User: The target is a bacterial sulfatase N-terminal domain-containing protein.

Target sequence: MNLFERQTTINDRATALTYQISTVSFALSGLINKDYRLSFRQNLNLILIMTAQQIHLIDRLLHFHDPINRTSIMHRVFIGQARMIAGLWPQFHEKGSLEFFSDKQLEYFQYSDILSDNEIHYPRHSLLWEYGEEIAKTADQSKNHSIILLTSETYRYSYIDNSDMMHFIYG

Starting nanobody, numbered sequentially: QVQLVESGGGLVQPGRSLRLSCAASGYTSDILVMAWYRQAPGKQRELVASILYFGFTRYADSVKGRFTISRDNGKNTVYLQMNSLKPEDTAVYYCNVDGGQYWGQGTQVTVSS

Structure prediction before any mutation:
Amino acid sequence: MNLFERQTTINDRATALTYQISTVSFALSGLINKDYRLSFRQNLNLILIMTAQQIHLIDRLLHFHDPINRTSIMHRVFIGQARMIAGLWPQFHEKGSLEFFSDKQLEYFQYSDILSDNEIHYPRHSLLWEYGEEIAKTADQSKNHSIILLTSETYRYSYIDNSDMMHFIYG
Amino acid sequence: QVQLVESGGGLVQPGRSLRLSCAASGYTSDILVMAWYRQAPGKQRELVASILYFGFTRYADSVKGRFTISRDNGKNTVYLQMNSLKPEDTAVYYCNVDGGQYWGQGTQVTVSS
């Protein structure tokens, strides 16, 4: 595979992952909003946090699935998400969104290791559980186990159990 | 096979500078995050600074303006320039990559009159 073909493959993979993040974020936000009547600001904060959570989750998966291209793909995902946010909400600058996602990435590296062996498994109180707690808090529903489980199971389904997207991208 | 080798620590007077280095080897992927932590006697290990592959940095409030983290991606090496050192900076300094569980022996920094 020549350099041009490799860069095209990286771009396609990053684009697919960026689309996945957006699809999951809007679906999950919609499910929470249906039951909990979130304000505009709460929905916006949920989308930002869900995006940051998924960027980090994808990085953890790339560490195993595509270690050689990991940093190149992640760079494109960070930029693509920041551009999407700036395009949808003019009050956000692309640079500010990129800084937020970068800061959250550095924060999430400090917490639990959810891929410590050859099995992809999400025990309770894993990274995905911590993500659920963050979402519940963002929705002013701290310790609401329904939101925590909805969040963690949505991410598990989207990236682990239903691996069609990940399998198509990485085989 | 993963190795983290910290160096550059020492005994210095308050107000002086040190530069720490940490070389990471044995990794099969590019390293996205490199970080410095420190642990003083009787305290928990705390984050000092971290840096992403593409340059974004984060610092603990206690070191902002005095410490600078940098990295050389070609060498998988992270640096910590520590200026205006204070006695409360005394600790063993450890590097970490990608939030991993592996820790080297660390490098002792002692700031004393």

Reply: All structures and binding effects here are computed predictions, not measurements.

User: What does D30L+I31L+L32R+F56Y do to the nanobody in the first round?

Reply: It is predicted to destabilize the complex greatly, leaving no reliable pose. In the starting design, binder D30 hydrogen-bonds to target R70 and T71, L32 rests against target D59, T71, Q105 and F109, and F56 lies along target E99, S102, D103 and L106. I31 hardly reaches the target. Losing a polar side chain at 30 or crowding a charge into 32 could hurt, but the effects cannot be separated.

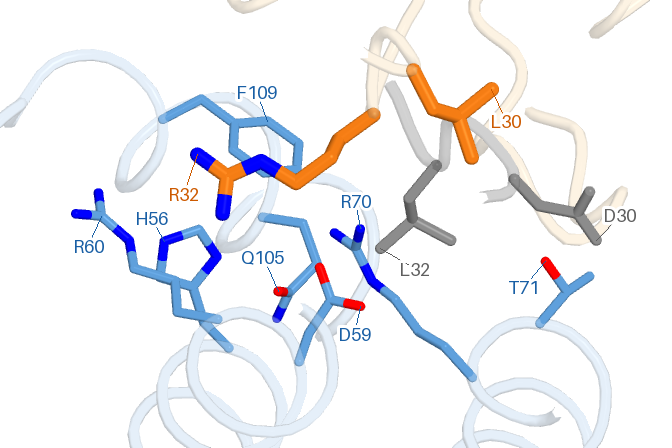
L32R and D30L near target D59, R70, T71, Q105 and F109, with old side chains gray, new ones orange and target residues blue. Dashes in these pictures mark polar contacts in a single prediction; the text follows the consensus of the predictions, so the two can differ.

User: What about I51W on the starting design?

Reply: Computed binding goes down. In CDR2, I51 only grazes target L106, and tryptophan finds no lasting contact. The pose shifts: binder R58 gains a salt bridge to target E99, but D30 loses its hydrogen bond to target T71, and L32 and V33 leave target F109 and L106, respectively. The bulky ring probably disturbs how the loops sit.

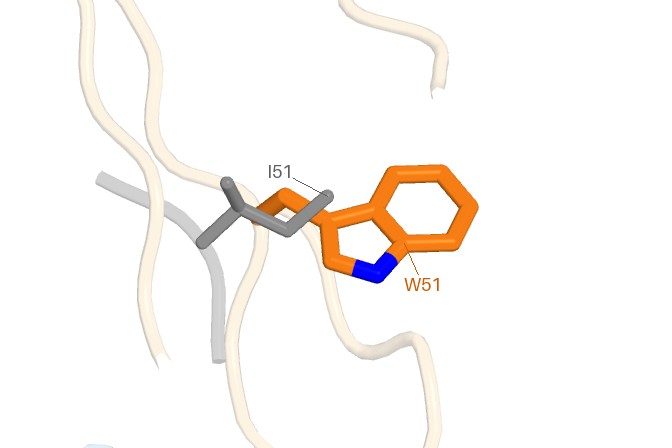
I51W, with no target residue close enough to be drawn.

User: How does S29F+Y53F+F54N+D98L fare?

Reply: This set is predicted to destabilize the complex. Binder F29 adds target I68 to its contact with P67, and position 53 moves from target T71 to H75. N54 trades aromatic contacts with target H75 and F78 for a hydrogen bond to S102, while L98 gives up the salt bridge to target R70. The gains apparently fail to cover the losses, so the starting design remains the current lead.

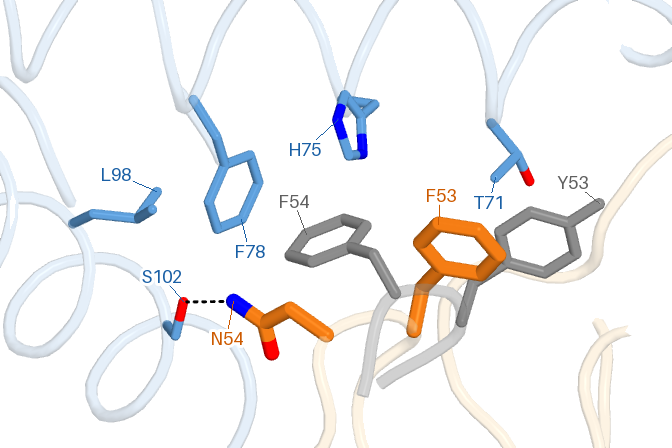
F54N and Y53F among target T71, H75, F78, L98 and S102.

User: And D30E+S50W+Y53I+T57M?

Reply: Computed binding falls sharply, and the binder cannot be placed with confidence. Positions 30 and 53 both meet target T71 in the current lead, whereas S50 and T57 only brush target L106. The set alters both T71 partners and adds bulk beside L106, and either could be responsible.

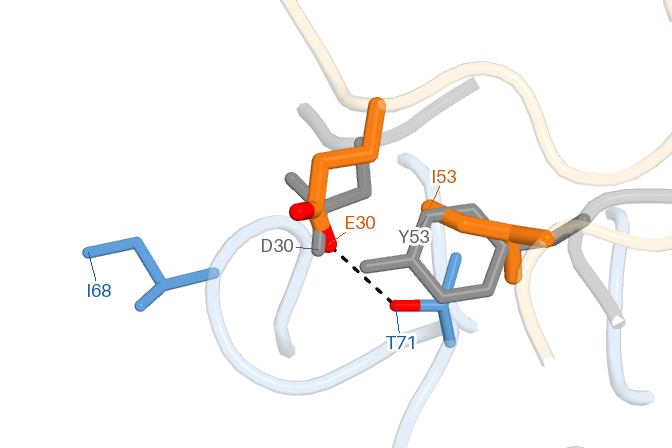
D30E and Y53I beside target I68 and T71.

User: What happens with L52K alone?

Reply: It is predicted to destabilize the complex severely. Binder L52 sits against S102 and L106 on a target helix, and with lysine no dependable pose emerges. A charged group is probably costly in this snug, partly hydrophobic spot.

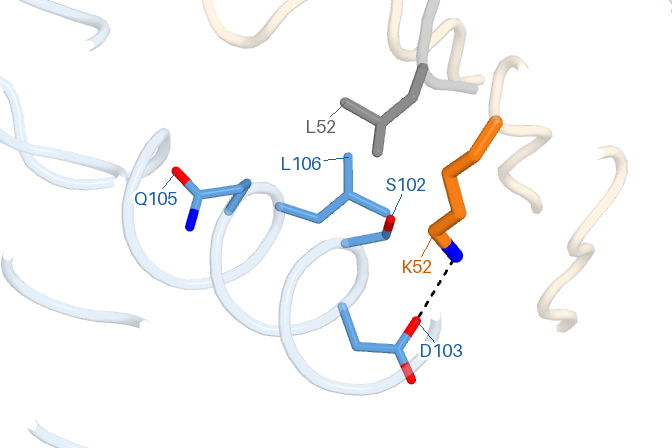
L52K near target S102, D103, Q105 and L106.

User: And D98L by itself?

Reply: Computed binding drops steeply, with no trustworthy pose. Binder D98, in CDR3, forms a salt bridge with target R70 and touches F109. Leucine cannot pair with arginine, which suggests that the charge matters. The earlier set containing D98L suffers less, so the cost seems to depend on the surrounding residues.

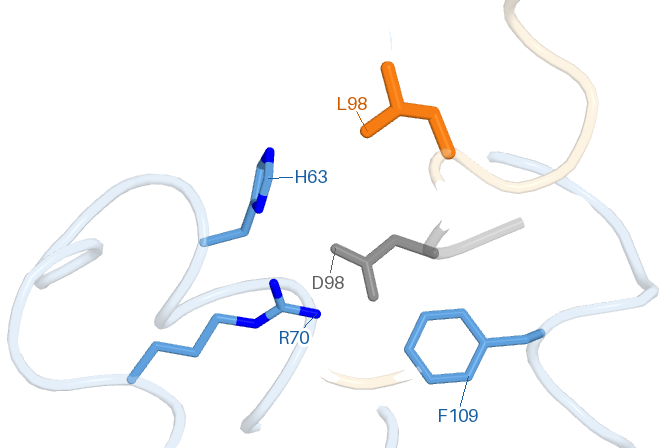
D98L near target H63, R70 and F109, with the variant laid onto the earlier design's pose.

User: What does G100L do?

Reply: It is predicted to stabilize the complex, and this design becomes the current lead. Neither glycine nor leucine keeps a steady contact with the target. The gain appears in CDR1, where binder Y27 now touches and hydrogen-bonds to target H63. Leucine may restrict CDR3 and help settle the neighboring loop, though the contacts do not establish that.

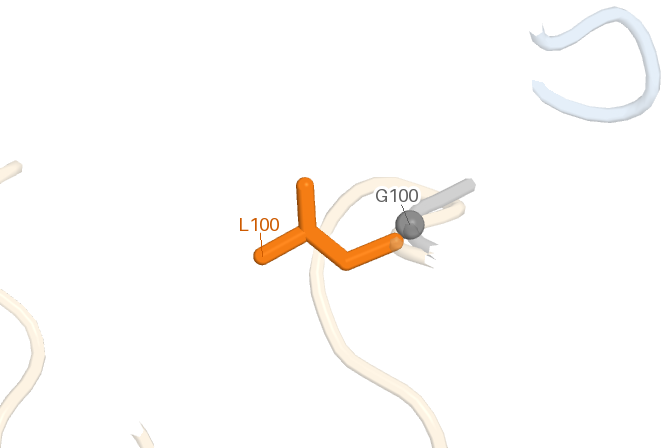
G100L, with no target residue near enough to be shown.

User: With G100L in place, how about I31L+L32F+F56R+D98F?

Reply: A large fall in computed binding follows, and the pose becomes uncertain. F98 cannot keep the salt bridge to target R70, F32 brings a larger ring to the spot by target Q105 and F109, and R56 replaces an aromatic contact with target L106. The lost salt bridge is a plausible contributor, given D98L, but is not isolated here.

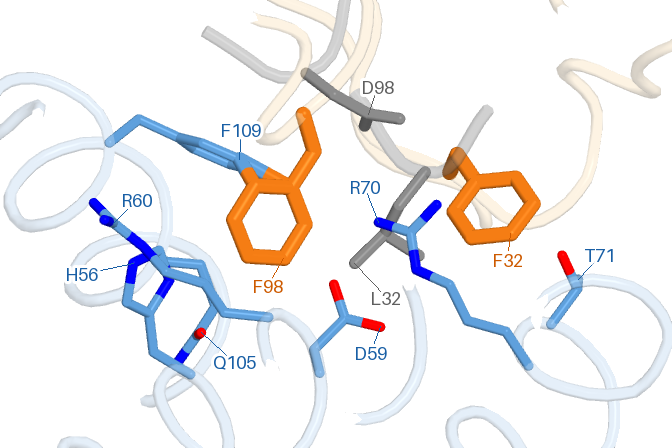
L32F and D98F near target D59, R60, R70, T71, Q105 and F109.

User: What is the effect of V33S?

Reply: Computed binding goes up, and V33S joins G100L in the current lead. Valine touches target L106 and F109, whereas serine keeps only F109. The contacts alone do not explain the gain, although a smaller side chain might let the surrounding residues fit more comfortably.

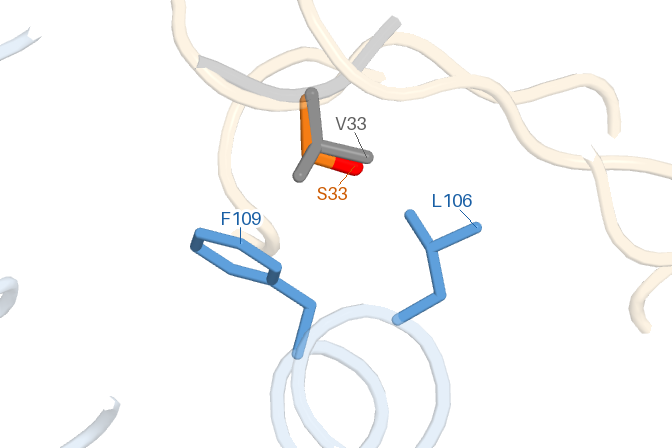
V33S beside target L106 and F109.

User: How does D30Q+F54W+F56N+G99W compare with that design?

Reply: It is predicted to stabilize the complex, and the whole set enters the current lead. Binder Q30 keeps the hydrogen bonds to target P67, R70 and T71 and adds others to the backbone of I68, R70 and T71. Its longer, neutral amide seems suited to that exposed backbone.

Binder W54 retains target H75 and F78, reaches M74 and hydrogen-bonds to S102, while the smaller N56 touches only S102. W99 spreads across target R60, H63 and F109, where glycine scarcely reaches F109. Binder S29 also gains a hydrogen bond to target H63. No single replacement can take the credit.

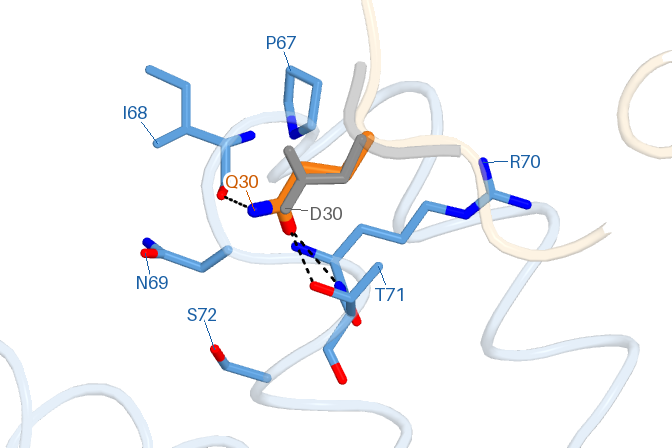
D30Q beside target P67, I68, N69, R70, T71 and S72.

User: What does L52S do to this design?

Reply: Computed binding goes far down, and no convincing pose remains. Binder L52 now lies against target S102, Q105 and L106. Serine probably leaves that space underfilled and, like lysine, is a poor match for the hydrophobic L106.

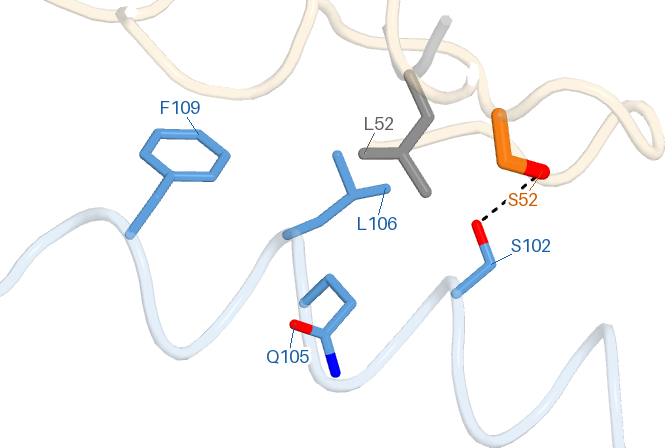
L52S near target S102, Q105, L106 and F109.

User: And Q30T+S33L+Y53L+W99L?

Reply: The set is predicted to destabilize the complex heavily, leaving its geometry unresolved. Threonine is probably too short to reproduce Q30's bonds to the target backbone, and L33 adds bulk beside target F109. The other leucines remove the rings that meet target T71 and the R60, H63 and F109 patch. Any of these could contribute.

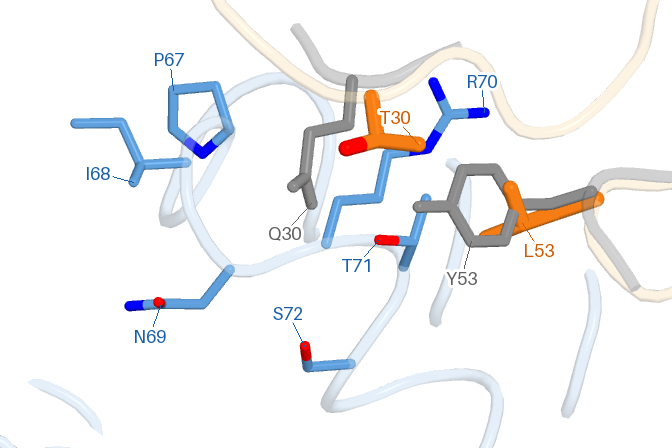
Q30T and Y53L near target P67 through S72, with the variant overlaid on the earlier design's pose.

User: How does I31N fare?

Reply: Computed binding declines sharply, with no reliable placement. Binder I31 only skims target R70 and T71, so its contacts do not account for this. The isoleucine may support the shape of CDR1 between Q30 and L32 in a way that polar asparagine cannot.

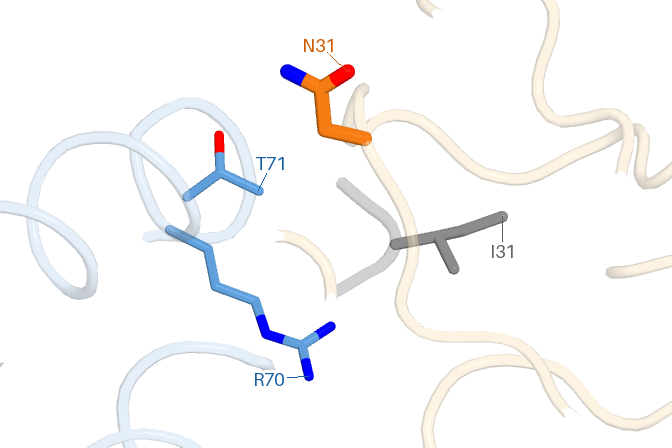
I31N near target R70 and T71, with the variant overlaid on the earlier design's pose.

User: What about S29F+Q30D+S33V+W54F?

Reply: This is predicted to destabilize the complex greatly. Binder F29 touches target P67 and I68 but loses serine's hydrogen bonds to H63 and R70, and D30 holds only target T71. V33 regains target L106, while F54 loses target M74 and the bond to S102. Binder L32 also leaves target Q105 and F109. Much of the CDR1 network disappears, which likely contributes.

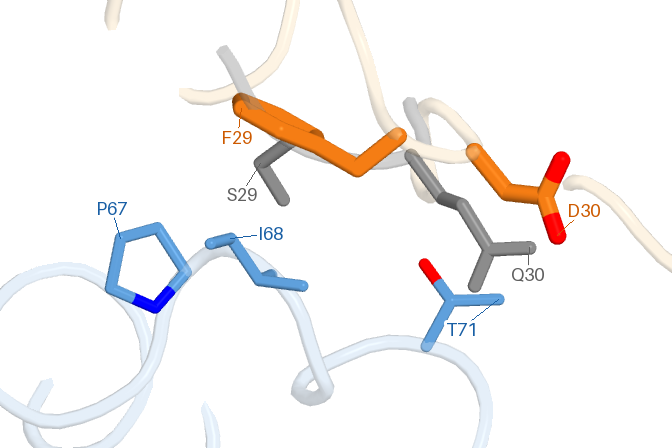
Q30D and S29F near target P67, I68 and T71, with the old binder laid onto the new pose.

User: What comes of Y27L+L52I+D98P+W99F?

Reply: Computed binding plunges, and no pose is credible. The set removes the ring of Y27 from target H63, changes the branching of the side chain against target L106 and shrinks the ring over target R60, H63 and F109. Proline also eliminates the salt bridge to target R70 and may bend CDR3. Their shares are unknown.

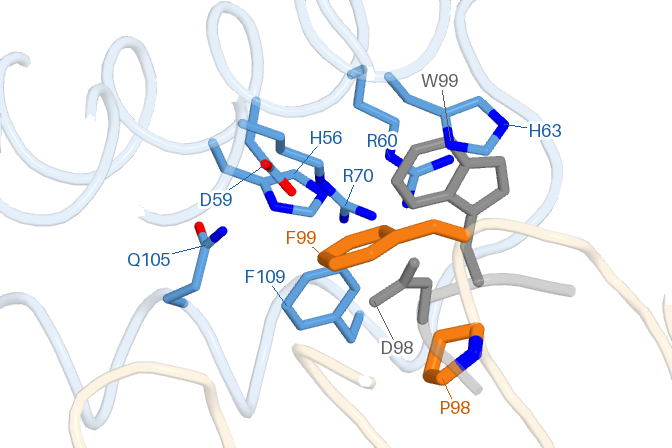
W99F and D98P near target R60, H63, R70 and F109, with the variant laid onto the earlier design's pose.

User: And L52F?

Reply: It is predicted to destabilize the complex strongly. Phenylalanine keeps target S102, Q105 and L106 and adds F78 and F109. However, binder Q30 loses its hold on target I68, and S29 no longer rests against target H63. The larger ring may push the binder out of register, gaining local contacts at the expense of CDR1.

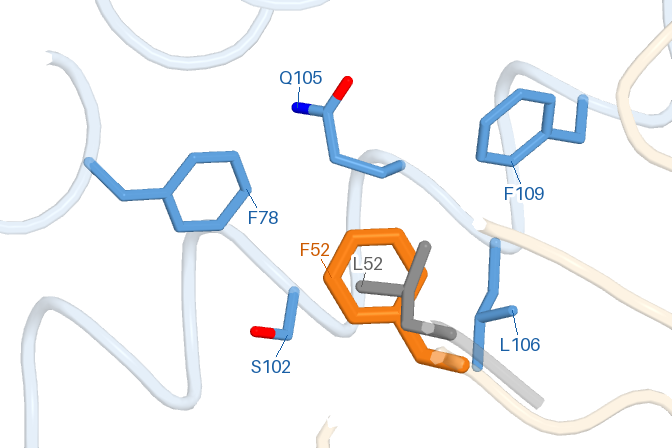
L52F among target F78, S102, Q105, L106 and F109.

User: What does W54F+R58K+W99G+Q101D do?

Reply: Computed binding goes down. Binder F54 keeps target H75 and F78 but loses M74 and the hydrogen bond to S102. K58 still touches target L106 but lacks arginine's salt bridge to D103. G99 leaves target R60 and H63 uncovered, and D101 barely reaches target S112, which Q101 contacts. The decline fits these losses without singling one out.

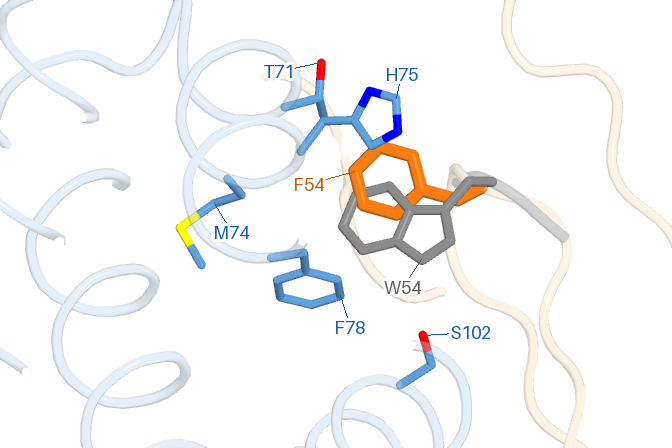
W54F near target T71, M74, H75, F78 and S102.

User: Which design is best overall?

Reply: The one carrying D30Q+V33S+F54W+F56N+G99W+G100L. Its computed binding is far above that of the starting design, and its predicted interface is confident.

Final sequence: QVQLVESGGGLVQPGRSLRLSCAASGYTSQILSMAWYRQAPGKQRELVASILYWGNTRYADSVKGRFTISRDNGKNTVYLQMNSLKPEDTAVYYCNVDWLQYWGQGTQVTVSS

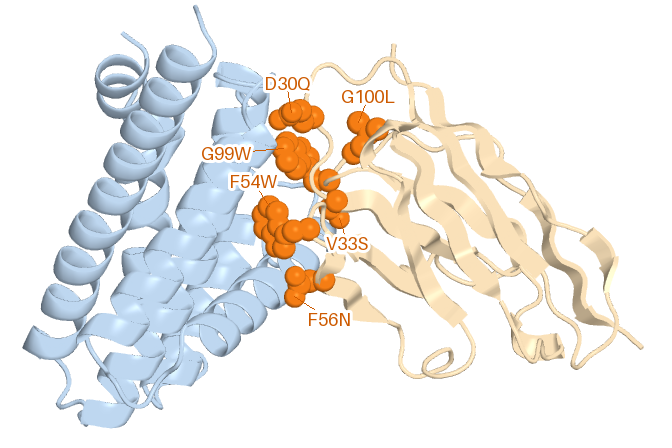
The whole final complex, with the target pale blue, the binder pale orange and side chains that differ from the start as orange spheres.

User: What does this target want from a binder?

Reply: The predictions favor leucine at binder 52, against target S102, Q105 and L106, and aspartate at 98, paired with target R70. Single replacements also support isoleucine at 31, serine at 33 and leucine at 100, probably through loop shape or fit.

With evidence only from combined replacements, they favor hydrogen-bonding serine at 29 and glutamine at 30 along target H63 and P67 to T71, and leucine at 32 against target Q105 and F109. The same holds for tryptophan at 54 over target M74, H75 and F78, tryptophan at 99 over target R60, H63 and F109, and arginine at 58 opposite target D103.

They disfavor charged, small polar or aromatic side chains at binder 52, a bulky ring at 51, a polar residue at 31 and losing the acid at 98. Added contacts appear worthwhile only when the CDR1 hydrogen bonds survive.